A nanobody against a Leviviricetes coat protein

The target is a coat protein from Leviviricetes, a class of RNA bacteriophages.

Target sequence: MSITSPISVVIGGTTWLLNKINNDAYGSEYFGSGADSEVTMKIRHTREKALADGTSYDRHNVEIRETVYPTDTSPQLERHCYVVLRNKRNDDKTAVVDTWEGLVDFLTDAHLADLAAWVN

Starting nanobody: QVQLQESGGGLVQAGGSLRLSCAAAGRTLRQYNMGWFRQAPGKEREFVGTMLARDGSTYYADSVKGRFIISRDNAKNTVYLQMNSLKPEDTAVYYCAAITIIPGTDEELYYWGQGTQVTVSS

Folding the sequences together gives this model.
């Protein structure tokens, strides 16, 4: 089972339909473009090297990037966000997801605006 | 998917006011352009007003300009249509819509609510 292509994300009144443009056993890349900008999403899973005691962690990276094309009066700019989710291999997946959802729930519209305004 | 639910409709005397609400479950409306439309019996659905996601700019049909005000409460994930100085010709089913544009095709995607009846008596 894989994440369904295309991935749909809404940014500022625009629905981006991101089609899968690359994948392997551990990740995938999705892309959509318009006249003025493009959006990519990258998903990557990595198995960290085991520690001396045999403990190992998995990493799950998700990144979204919007690239606004340059104009005669404005340079190219990029807006991106990425998260790294990390879990001990074979941990209780329900408990792991609960922890991740806690951070996701904290990232309300108001808190995201606060972060952009350098509030901590 | 965005699922929208309007409320606040009813019967009101001409010159009165009503505030319609449009709430979404599960999905934040902040990223969507939001629109209000209406449909009177025997007529096609017509544009009432819109609020853009990017900067909150509002645009209204001439028939309601100055009388209707769109506002948004992101904490409640709700968009409102404040309707003042109501006239009998404002009688219609009012629909909210979440609206986005698909890049490359310029096609608009509309996610409609179920509608709420507003009846303005003389």
């Amino acid at each position: 089972m894989s994440i369904t292509s295309p991935i749909s994300v809404v940014i500022g009144g625009t629905t981006w339909l991101l089609n899968k443009i690359n994948n392997d056993a551990y990740g995938s890349e999705y892309f959509g473009s318009g006249a003025d900008s493009e959006v990519t999403m990258k998903i990557r899973h990595t198995r960290e090297k085991a520690l001396a005691d045999g403990t190992s962690y998995d990493r799950h990276n998700v990144e979204i990037r919007e690239t606004v094309y340059p104009t005669d009066t404005s340079p190219q700019l990029e807006r991106h966000c990425y998260v790294v989710l990390r879990n001990k291999r074979n941990d209780d997946k329900t408990a792991v997801v609960d922890t991740w959802e806690g951070l996701v729930d904290f990232l309300t519209d108001a808190h995201l605006a606060d972060l952009a305004a350098w509030v901590n | 998917q965005v699922q929208l639910q309007e409320s606040g409709g009813g019967l009101v005397q001409a010159g009165g006011s009503l505030r319609l609400s449009c709430a979404a479950a599960g999905r934040t409306l902040r990223q969507y352009n939001m629109g209000w439309f209406r449909q009177a019996p025997g007529k096609e659905r017509e544009f009432v007003g819109t609020m853009l996601a990017r900067d909150g700019s509002t645009y209204y049909a001439d028939s309601v300009k100055g009388r209707f005000i769109i506002s948004r409460d992101n904490a409640k994930n709700t968009v409102y249509l404040q309707m003042n100085s109501l006239k009998p010709e404002d009688t219609a089913v009012y629909y909210c819509a979440a609206i986005t544009i698909i890049p490359g095709t310029d096609e608009e995607l509309y996610y409609w609510g179920q509608g709420t009846q507003v009846t303005v008596s003389s």

The site centres on target residues V10 to L17, two strand segments joined by a turn at G12 and G13. Nearby lie target S33, G34, R79 and L107 to D109. Nanobody numbering is sequential along the chain. Structures and binding changes alike are computed, not measured. Each variant is built on, and compared with, the best design so far, called the incumbent.

1. Binder Q31 in CDR1 touches target V10 and hydrogen-bonds to the G12 and G13 backbone. In CDR2, A53 rests on target G12, and R54 lies near the like-charged target R79. Should we expect Q31I/A53L/R54F to improve binding? No, expect a large decline, with no reliable placement. Isoleucine cannot make glutamine's side-chain hydrogen bond, and leucine may crowd the turn.

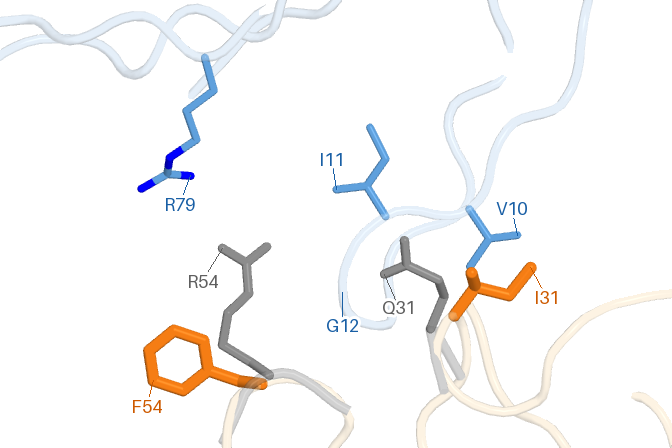
R54F and Q31I overlaid on the incumbent's pose near target V10, G12 and R79, with old side chains gray, new ones orange and the target blue. Here and below, any dashes link polar atoms that lie close in one sampled model; the discussion ignores those that don't recur across predictions.

2. Binder Y32 touches target V10. In CDR3, I101 pairs its backbone with target G13 and T15, and I102 leans on target L17. Is Y32F/I101T/I102T stronger, weaker or unchanged? It is predicted to be far weaker, and its position becomes uncertain. Two threonines may strip too much nonpolar surface from CDR3.

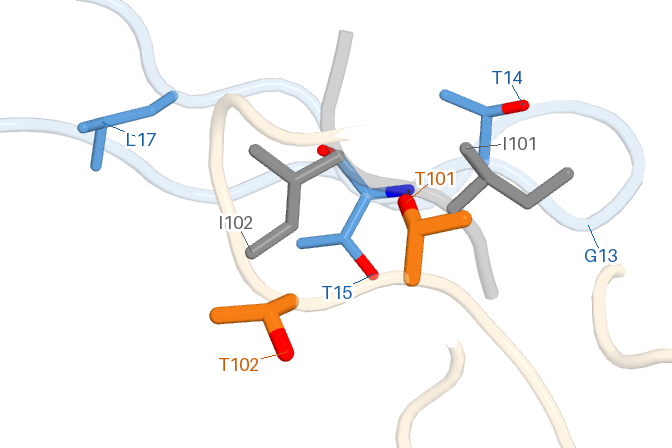
I101T and I102T beside target G13, T15 and L17.

3. Binder N33 in CDR1 grazes target G13, while I102 meets target L17. Does N33Y/I102A damage the interface? Yes, predicted binding suffers badly, and no trustworthy complex emerges. Tyrosine may be too large for the turn, or alanine too short to reach the leucine.

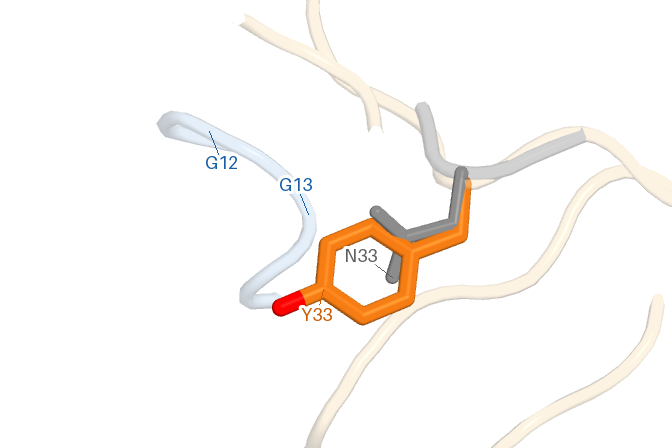
N33Y overlaid on the incumbent's pose near target G12 and G13.

4. Binder R54 sits near target R79, and P103 in CDR3 lies against target T14 and W16. Does R54Y/P103N raise, lower or preserve binding? It lowers it in the prediction, leaving the docking uncertain. Any relief of charge repulsion is apparently outweighed, though by what is unclear.

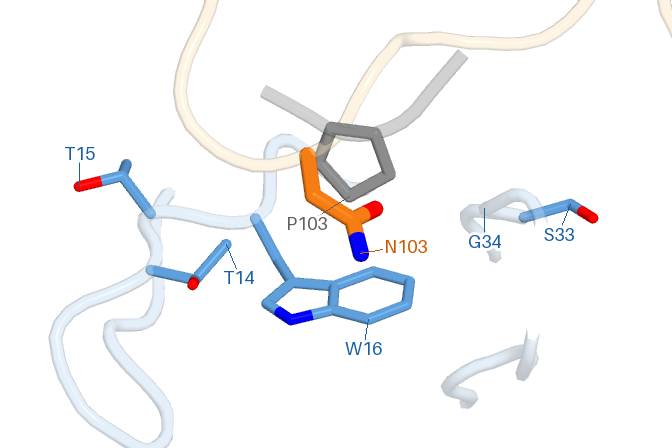
P103N beside target T14, W16 and S33.

5. Binder R30 in CDR1 forms a salt bridge with target D109, while Y32 and I102 touch target V10 and L17 respectively. Should R30Y/Y32F/I102P improve the binder? No, expect a steep decline and no dependable pose. Tyrosine gives up the charge pairing, and proline may distort CDR3.

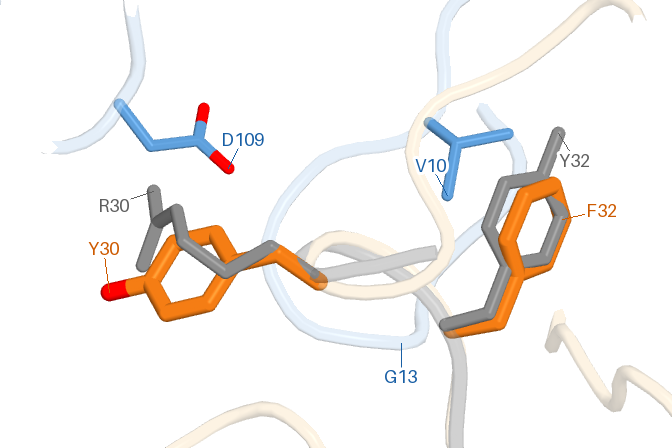
R30Y and Y32F overlaid on the incumbent's pose near target V10 and D109.

6. Binder N33 only brushes target G13, and P103 contacts target T14 and W16. Where does N33H/P103S belong: stronger, weaker or unchanged? It is predicted to be stronger and becomes the incumbent. H33 settles against target G13. S103 still touches target W16, pairs its backbone with T15 and hydrogen-bonds to the L17 backbone. Binder R54 also reaches target G12, and binder G104 bonds with the target S33 backbone. Replacing proline frees a backbone NH, which plausibly extends the strand pairing, although histidine may contribute too.

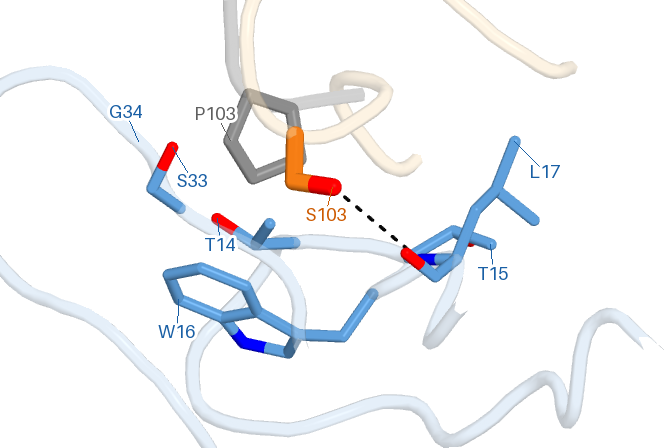
P103S beside target T15, W16, L17 and S33.

7. Binder R27 in CDR1 forms a salt bridge with target D109 and a hydrogen bond to the L107 backbone, while H33 rests on target G13. Does R27S/H33S harm the interface? Yes, predicted binding suffers. S27 makes no lasting contact and S33 scarcely reaches target G13. CDR3 also loses its contacts with target L17 and S33. Serine is probably too short at one or both positions.

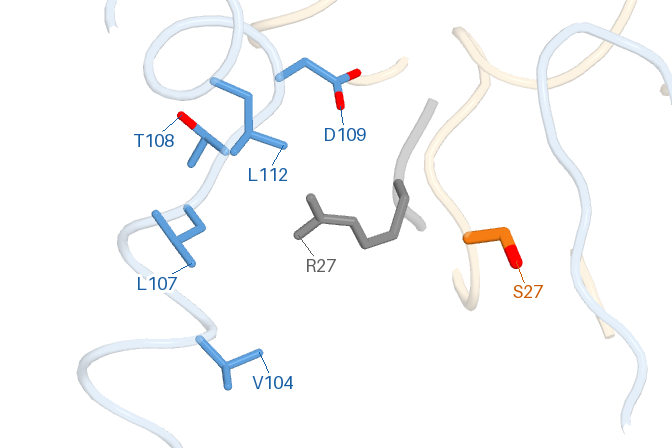
R27S near target L107 and D109.

8. Binder R27 holds target L107 and D109, and I102 touches target L17. Binder T100 in CDR3 nestles among target V10, G13, T14 and T15, hydrogen-bonding to T15. Does R27Y/T100D/I102V raise, lower or preserve binding? It lowers it greatly in the model, with no convincing pose. Losing the salt bridge and burying a carboxylate are both plausible costs.

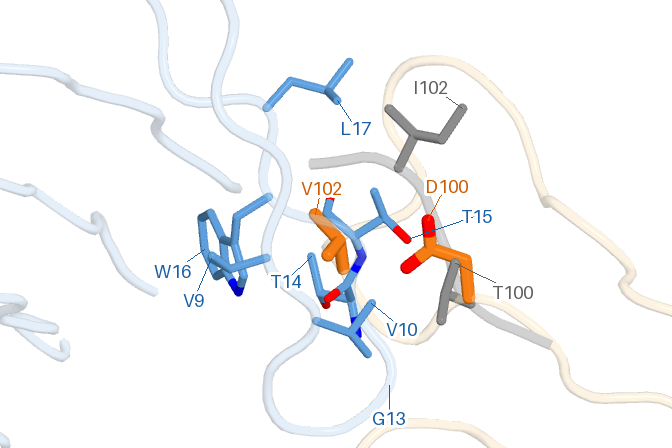
T100D and I102V overlaid on the incumbent's pose near target V10, T15 and L17.

9. Binder H33, T100 and I101 all meet target G13, and the latter two also bond to target T15. Should we expect H33N/T100S/I101N to help? No, expect a large decline and an unreliable placement. Serine keeps threonine's hydroxyl but lacks its methyl, which may matter in this snug spot, though the other substitutions could be responsible.

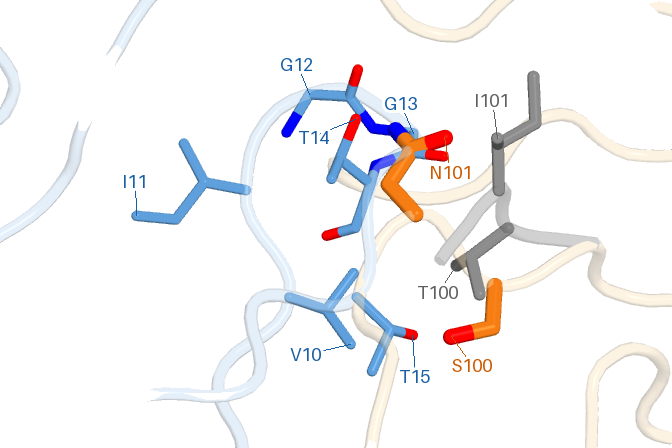
T100S and I101N overlaid on the incumbent's pose near target V10, G13 and T15.

10. In CDR3, binder G104 makes a backbone bond with target S33, and L109 touches target T15. Is G104L/L109K stronger, weaker or the same? Weaker, by prediction. L104 only skims target S33, and K109 has no persistent contact. The loop may need glycine's flexibility, leucine's packing at 109, or both.

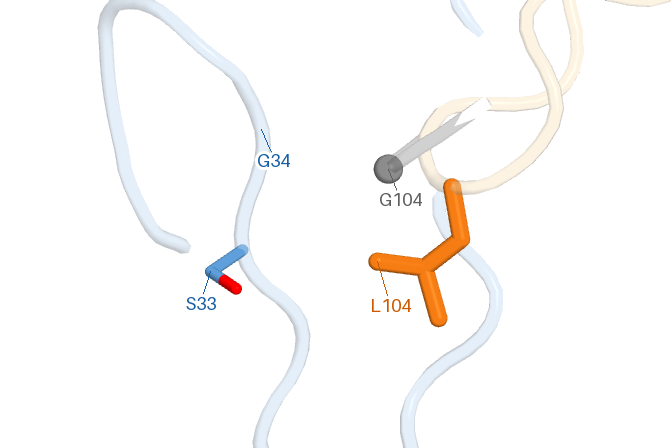
G104L beside target S33 and G34.

11. Binder R54 now touches target G12 and forms a salt bridge with E66, while still near R79. Binder T100 and I101 grip target G13 and T15. Does R54L/T100H/I101S damage the interface? Yes, modelled binding suffers severely, and the arrangement becomes doubtful. Leucine forfeits the salt bridge, and histidine may not fit threonine's space.

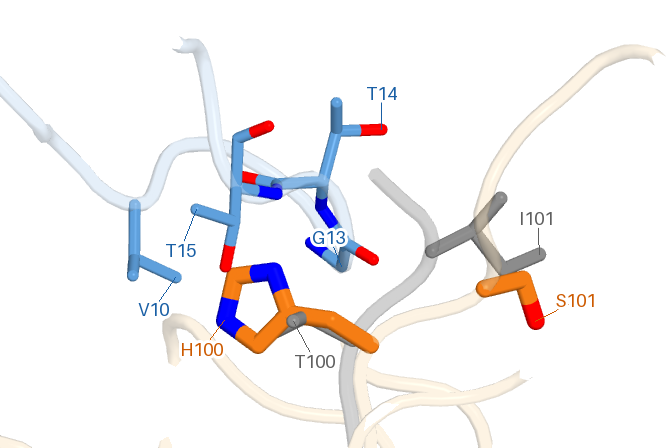
T100H and I101S overlaid on the incumbent's pose near target V10, G13 and T15.

12. Binder T100 hydrogen-bonds to target T15, and S103 lies along target T15 to L17. Does T100D/S103I raise, lower or preserve binding? It lowers it sharply in the prediction, and no credible pose remains. Aspartate may be costly to bury, and branched isoleucine may crowd the strand.

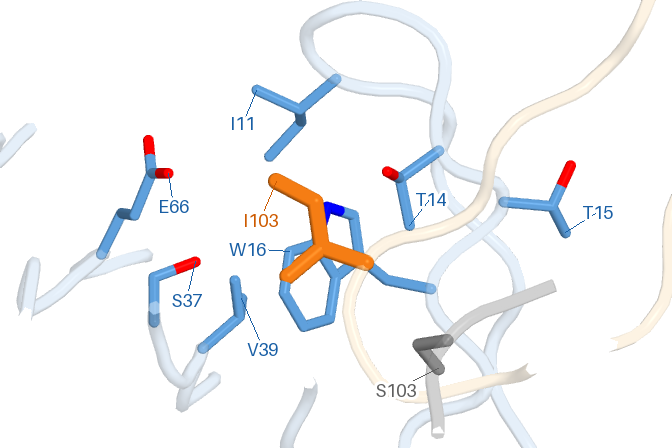
S103I overlaid on the incumbent's pose near target T14, T15 and W16.

13. Binder Y32 touches target V10, and I101 pairs with the target G13 and T15 backbone. Should Y32R/I101K improve the binder? Yes, improvement is expected, and this becomes the incumbent. R32 and K101 make the same contacts as their predecessors, so the contacts do not explain the gain. Position 101 evidently need not be hydrophobic, perhaps because it binds through its backbone.

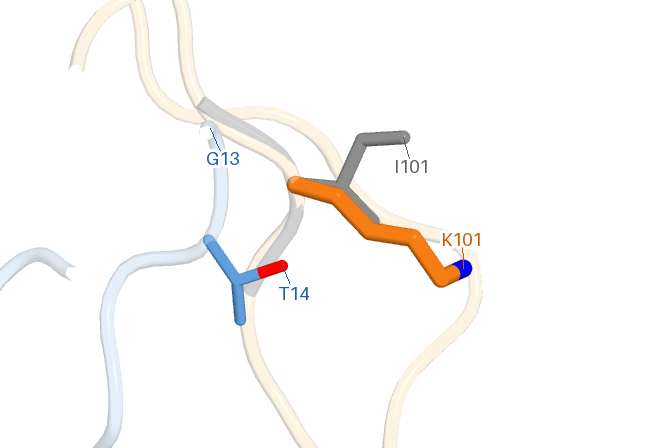
I101K beside target G13 and T14.

14. Binder A53 now only grazes target G12 and G13, K101 pairs with target G13 and T15, and S103 lies along target T15 to L17. Is A53S/K101N/S103W stronger, weaker or unchanged? It is predicted to be much weaker, with no secure placement. Tryptophan may be too bulky beside the strand, and asparagine may favor the paired conformation less than lysine does.

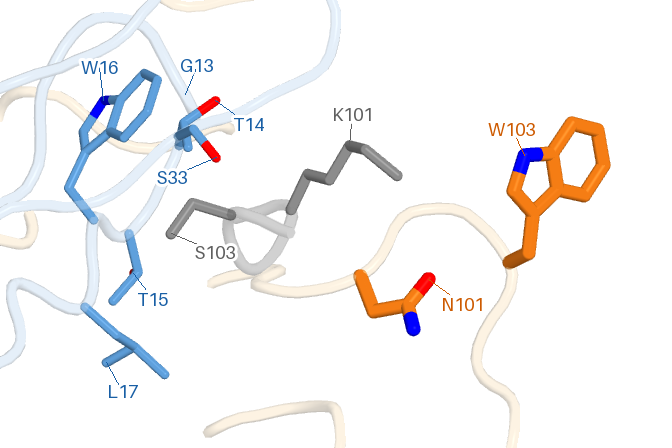
S103W and K101N overlaid on the incumbent's pose near target G13, T15 and W16.

15. Binder K101 bonds to the backbone of target G13 and T15, S103 bonds to target T15 and L17 and touches W16, and E108 in CDR3 has no stable contact. Does K101Q/S103A/E108K hurt the interface? No, predicted binding benefits, making this the incumbent. Q101 and A103 keep the backbone pairing, A103 still touches target W16, and K108 remains unengaged. The serine's hydroxyl bonds disappear, as do the contacts of binder R54, G104 and L109 with target G12, S33 and T15 respectively. These losses leave the gain unexplained, but suggest that the hydroxyl is dispensable.

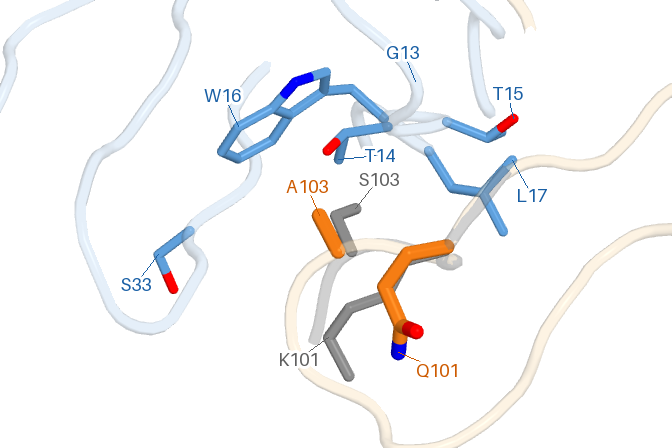
S103A and K101Q beside target G13, T15, W16 and L17.

16. Binder R27 holds target L107 and D109, R32 touches target V10, and I102 now only brushes target T15 and L17. Does R27L/R32I/I102F raise, lower or preserve binding? It lowers it steeply in the model, and the pose becomes uncertain. Leucine cannot make arginine's polar bonds, and the added hydrophobic surface apparently does not compensate.

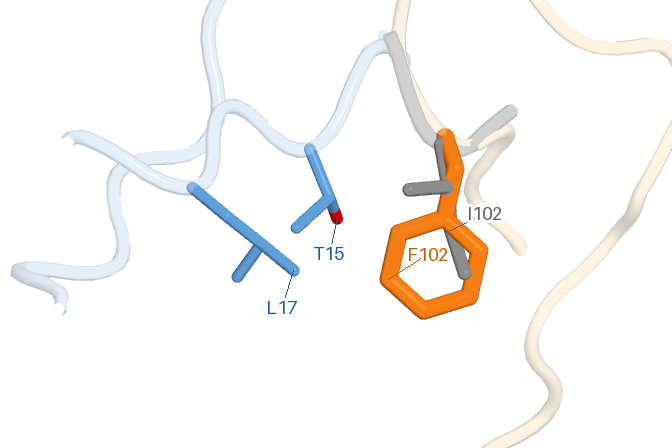
I102F beside target T15 and L17.

The best design is variant 15, carrying Y32R/N33H/I101Q/P103A/E108K relative to the start. It is predicted to bind far better than the starting nanobody, with moderate confidence in its interface.

Final sequence: QVQLQESGGGLVQAGGSLRLSCAAAGRTLRQRHMGWFRQAPGKEREFVGTMLARDGSTYYADSVKGRFIISRDNAKNTVYLQMNSLKPEDTAVYYCAAITQIAGTDEKLYYWGQGTQVTVSS

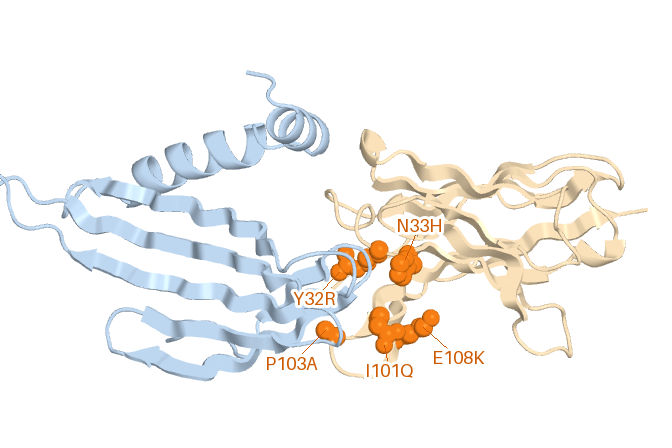
The whole final complex, with the target pale blue, the binder pale orange and side chains that differ from the start as orange spheres.

Because substitutions always came in groups, the preferences at single positions are inferences. The predictions favor a CDR3 that pairs its backbone with target G13 and T15. That means threonine at binder 100, a long residue such as lysine or glutamine at 101, and a small one, alanine or serine, at 103 against target W16. Isoleucine is best kept at 102: its final contact is light, but every variant replacing it fares far worse.

In CDR1, the predictions favor arginines at 27 and 30 for target D109, Q31 and R32 against target V10, and H33 against target G13. In CDR2, A53 and R54 are best left in place, despite the nearby target R79. They disfavor losing the salt bridges to target D109, replacing binder T100, short polar residues at 101, and bulky side chains at 103 or 104.